# Shaping a minibinder against YbeY

The surface our binder covers combines exposed strands, a helix and loops, with aromatic and aliphatic side chains set among many acidic ones. It belongs to the endoribonuclease YbeY from Eubacteriales.

Target sequence: MKLVKRKLVQIEEGLRLRKKEFTCYCRPMERIARRAAELEGLQNFEVQIILADNDFIHQLNRDYRQVDAPTDVISFPANDLEKPLAEALQEGLQPEMSEYGDAIFLGEIYISVDRAQEQAEEYGNTLEEELCFLTVHGMLHLMGYDHIEAADEQIMRAKQREILGRVQQKTVKN

Starting binder, 72 residues: MSEAERAYRSLERLASRLPRGEEGERLAAKARRAMAEGLEAMLEAIEEMKAFLKESRRELKRRFRRVSGLEQ

The binder meets this surface with its first and third helices and the loop after the first. All structures and binding effects here come from calculation, with no laboratory measurement. We compare each variant with the baseline, the best design so far.

## R20N and L70R

Binder R20, in the loop, hydrogen-bonds to the backbones of target R62 and D63, close to the like-charged R65. Binder L70 has no lasting contact. Predicted binding is essentially unchanged. N20 keeps the backbone bonds and adds one to target Q66, so arginine seems replaceable here. R70 finds no partner.

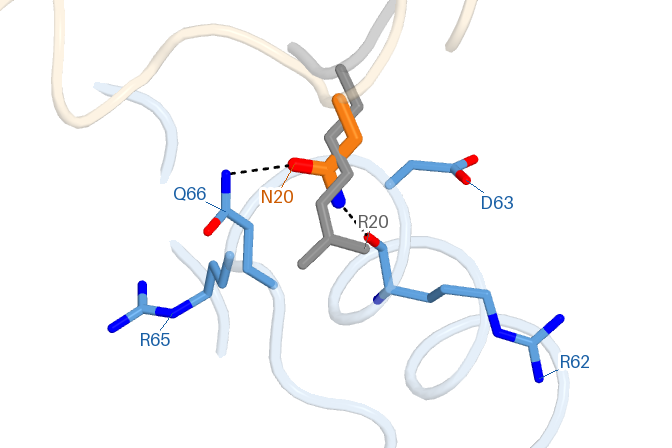
R20N near target R62, D63, R65 and Q66, with the old side chain gray, the new one orange and target residues blue. Throughout, dashed lines are the polar contacts of just the one model drawn; the description keeps to bonds found in a majority of the models.

## K50R

Binder K50, on the third helix, only grazes target D80. The change is predicted to make little difference. R50 forms a salt bridge with D80, but a new contact need not bring a gain.

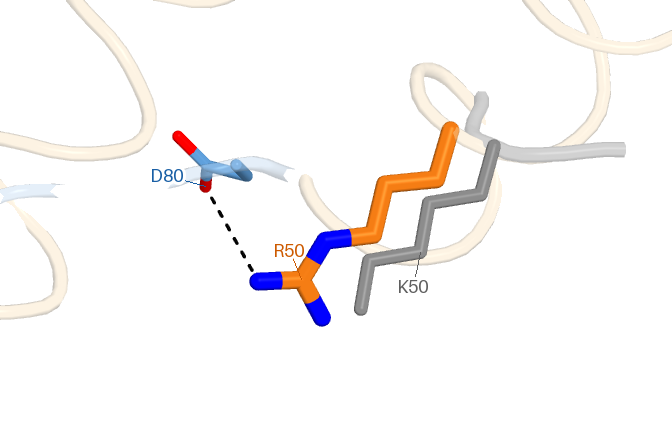
K50R beside target D80.

## P19L

In the binder's loop, P19 rests against target Y64. Leucine is predicted to impair binding severely, and no reliable complex emerges. Proline's rigid ring may hold the loop in a shape that fits.

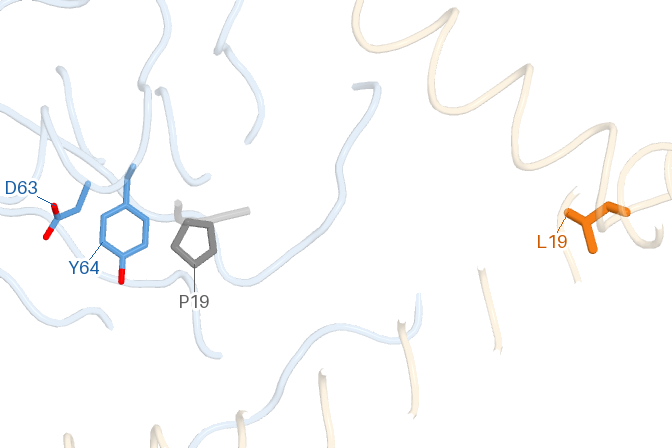
P19L near target D63 and Y64, overlaid on the baseline pose.

## R57A and L70F

Binder R57, on the third helix, lies against target F76 and A78 and forms a salt bridge with E108. L70 is free of steady contacts. The pair is predicted to impair binding greatly, leaving the placement uncertain. Losing arginine's reach and charge is the likelier cause, though neither change is tested alone.

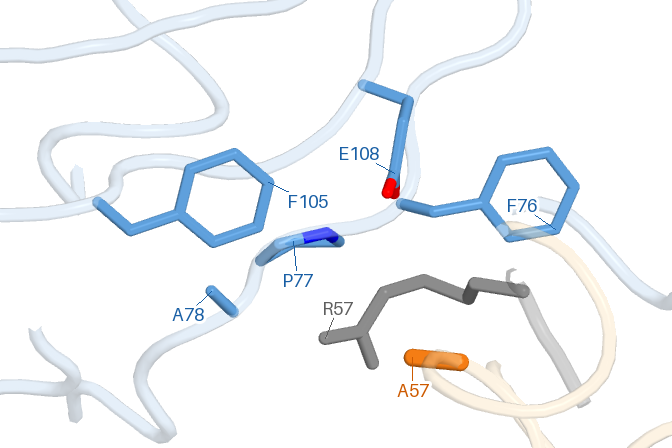
R57A among target F76, A78 and E108.

## R17Y

Binder R17, on the first helix, leans on target P77. Tyrosine is predicted to improve binding. Y17 contacts target V67, F76 and P77 and hydrogen-bonds to H141, while binder L18 gains a backbone bond with target R65. A ring with a polar tip seems well suited to this largely nonpolar patch. R17Y joins the baseline.

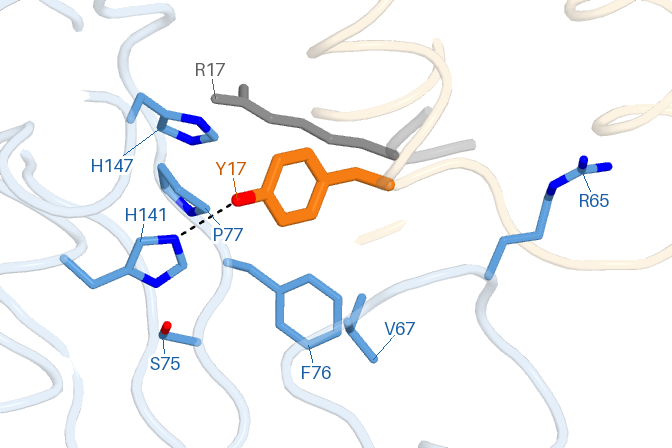
R17Y among target V67, F76, P77 and H141.

## R13H, Y17H and L18R

On the first helix, binder R13 forms salt bridges with target D80 and E82. Y17 and L18 hold the contacts we just saw. Together, these changes are predicted to impair binding sharply, and the model cannot place the binder confidently. Histidine may lack the charge needed at 13 or the size needed at 17, but we cannot separate the effects.

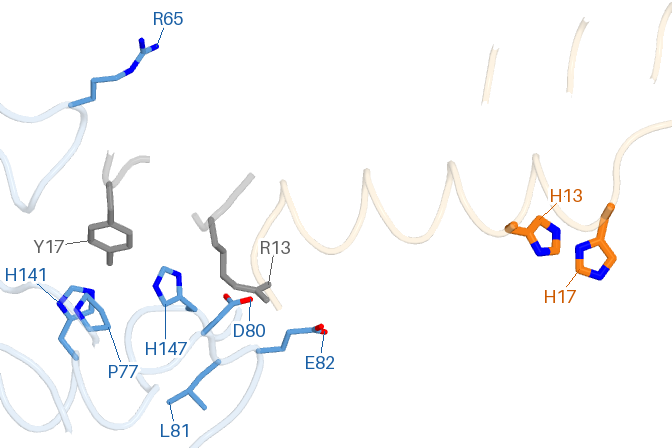
Y17H and R13H near target P77, D80, E82 and H141, overlaid on the baseline pose.

## R9D and L70R

Binder R9, on the first helix, pairs with target E82, while L70 brushes target E13. This variant is predicted to impair binding. D9 puts a negative charge beside E82, R70 has no partner, and L18's backbone bond disappears. Since L70R appeared in a neutral variant earlier, repulsion is the likelier explanation.

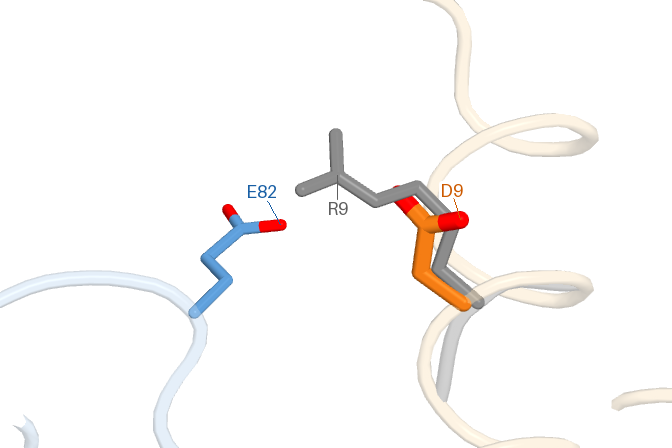
R9D beside target E82.

## L18K, F64D and S68P

Binder L18 bonds to the backbone of target R65. On the third helix, F64 nestles against target E12, I50 and F56, and S68 skims E13. The combination is predicted to impair binding drastically, with no dependable pose. Burying aspartate among nonpolar groups could be responsible, as could a proline disrupting the helix.

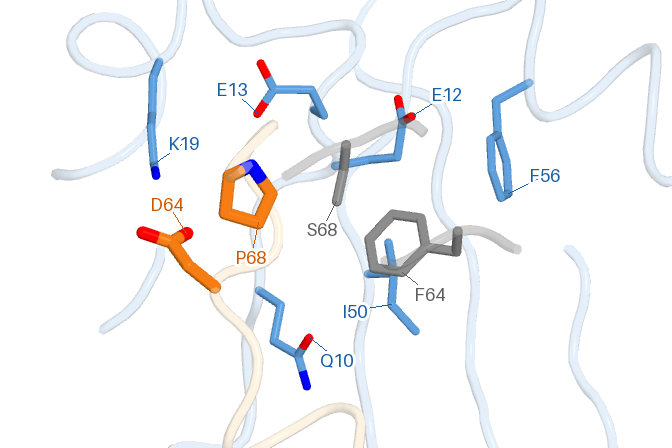
F64D and S68P near target E12, E13, I50 and F56, overlaid on the baseline pose.

## S10A

Binder S10, on the first helix, hydrogen-bonds to target D80. Removing its hydroxyl is predicted to impair binding. A10 hardly reaches D80, and L18's backbone bond is lost. That small polar group probably helps position the helix.

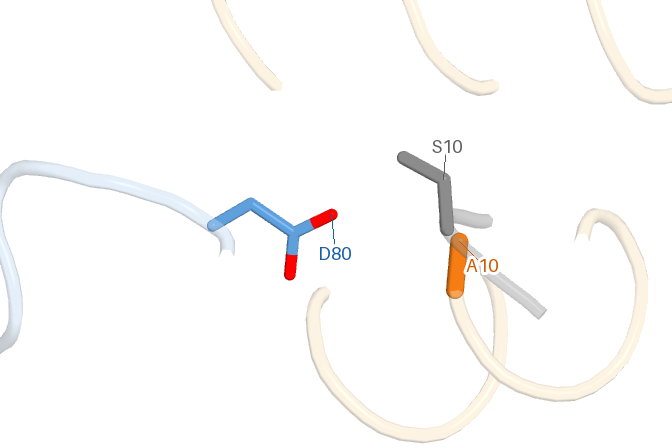
S10A beside target D80.

## S16T and S68H

Binder S16, on the first helix, lightly touches target R65, Q66 and V67, and S68 does the same to E13. Predicted binding stays about level. T16 settles against target V67, H68 makes only glancing contacts, and L18's bond goes again, evidently at little net cost.

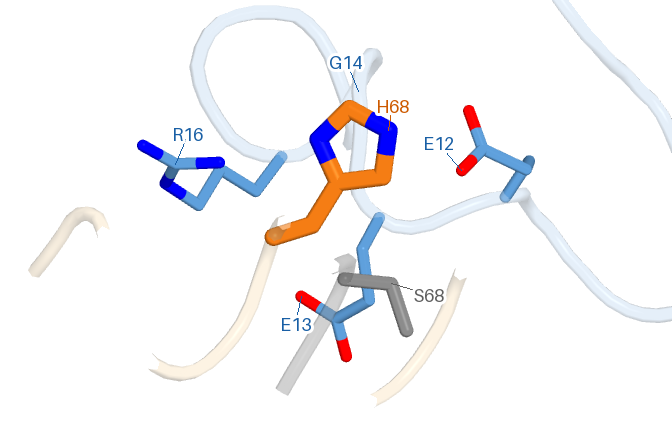
S68H near target E12, E13, G14 and R16.

## S16R, R20L and L70E

Binder S16 and L70 touch the target only faintly, whereas R20 bonds to the backbones of target R62 and D63. These changes are predicted to impair binding heavily, and no convincing complex remains. The new R16 might crowd or repel target R65, but the cause is unresolved.

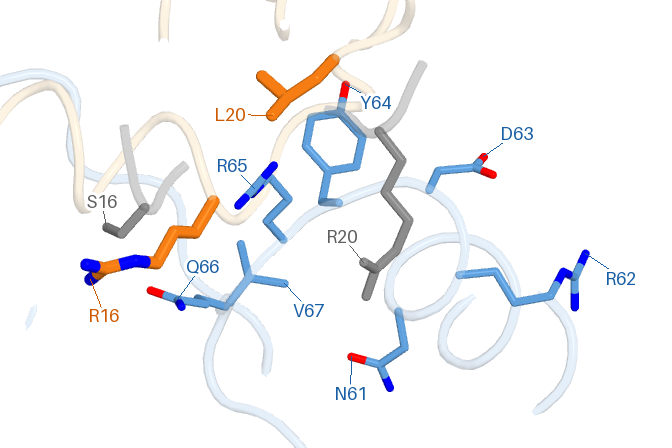
R20L and S16R along target R62 to V67, overlaid on the baseline pose.

## V67E and S68N

Near the end of the third helix, binder V67 and S68 both graze target E13. The pair is predicted to improve binding greatly. E67 makes a hydrogen bond involving backbone with target R16, and N68 sits against target G14. Binder K61 shifts from target E108 to Q48. The new residues may secure the helix end against this target loop, though neither earns individual credit. Both enter the baseline.

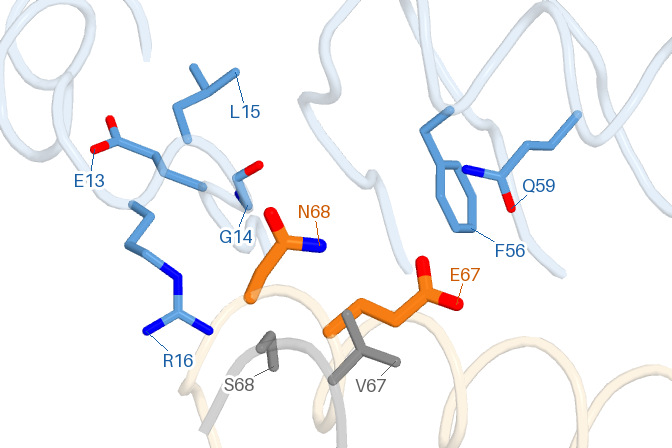
V67E and S68N near target E13, G14 and R16.

## R20V

Binder R20 still bonds to the backbones of target R62 and D63. Valine is predicted to impair binding. V20 keeps the D63 bond but loses the one to R62, and binder F64 slips from target G14 and A52. Asparagine kept both bonds, so the missing one may matter.

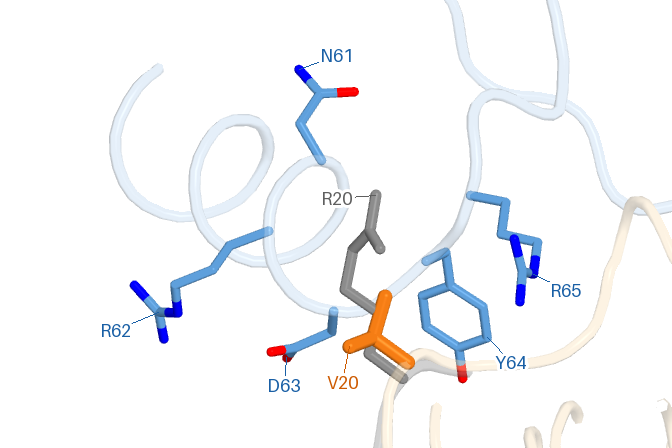
R20V near target R62, D63, Y64 and R65.

## R9P, R63K and N68D

Binder R9 now only brushes target E82. On the third helix, R63 forms a salt bridge with target D63, and N68 meets target G14. This set is predicted to impair binding substantially. P9 and K63 have no steady partners, and D68 drifts toward target K19. A broken salt bridge, a loosened helix end and a proline within a helix could all contribute.

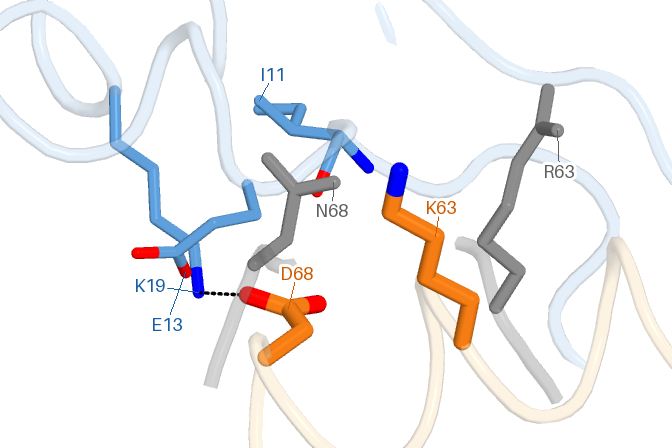
N68D and R63K with target I11, E13 and K19, the old binder overlaid on the new pose.

## R13M

Binder R13 bridges to target D80 and E82 and bonds to the backbone of L81. Methionine is predicted to impair binding severely. M13 merely rests on D80, and binder E67 loses its bond to target R16. Methionine is long but neutral, suggesting that this acidic loop needs arginine's charge and hydrogen bonds.

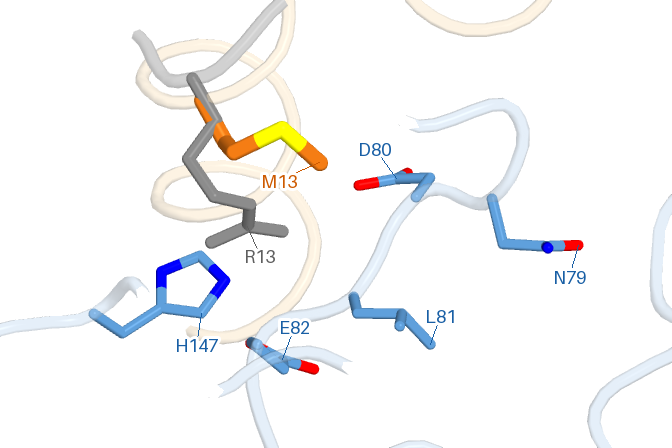
R13M near target D80, L81 and E82.

## R20V, A36E and K61R

Binder R20 holds the backbones of target R62 and D63, A36 on the second helix has no steady contact, and K61 on the third hydrogen-bonds to target Q48. The trio is predicted to improve binding. V20 keeps the D63 bond and touches target Q66, E36 stays unengaged, and R61 spans target Q48 and E108. Because R20V alone was unfavorable, the gain presumably depends on its companions, most plausibly K61R. All three carry forward.

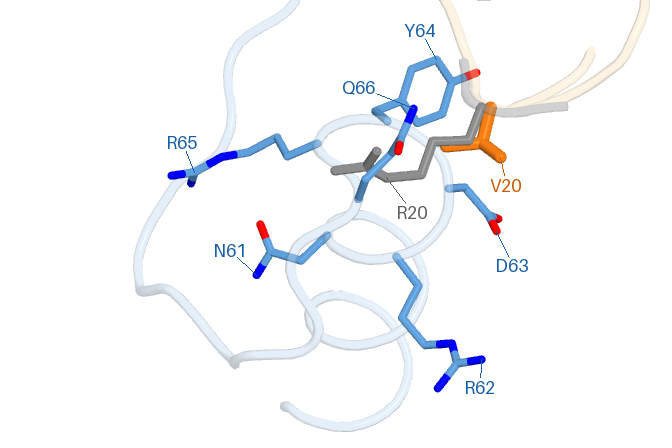
R20V near target R62, D63 and Q66.

## What this target wants

This last variant is the best overall, with predicted binding far better than the start. It carries R17Y, R20V, A36E, K61R, V67E and S68N.

Final sequence: MSEAERAYRSLERLASYLPVGEEGERLAAKARRAMEEGLEAMLEAIEEMKAFLKESRRELRRRFRRENGLEQ

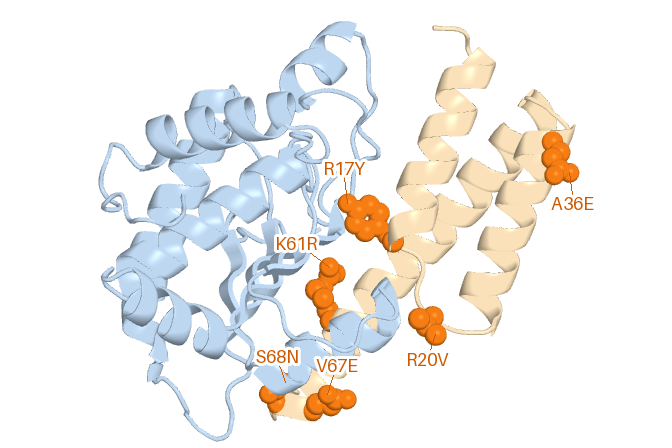
The final complex, with the target pale blue, the binder pale orange and changed side chains as orange spheres.

On the binder's first helix, the predictions favor a hydroxyl at 10 and arginine at 13 for the acidic loop around target D80 and E82, plus tyrosine at 17 against target F76 and P77. In the binder's loop, they favor proline at 19 beside target Y64, while the preference at 20 depends on context.

On the third helix, the evidence comes from combined changes. It favors arginines at 57 and 61 near target E108 and at 63 near target D63, phenylalanine at 64 against target I50 and F56, and the E67 and N68 pair by target G14 and R16.

The predictions argue against acidic side chains facing target E82 or the nonpolar patch at F56, against stripping polar partners from target D80 and, more tentatively, against prolines within the binder's helices.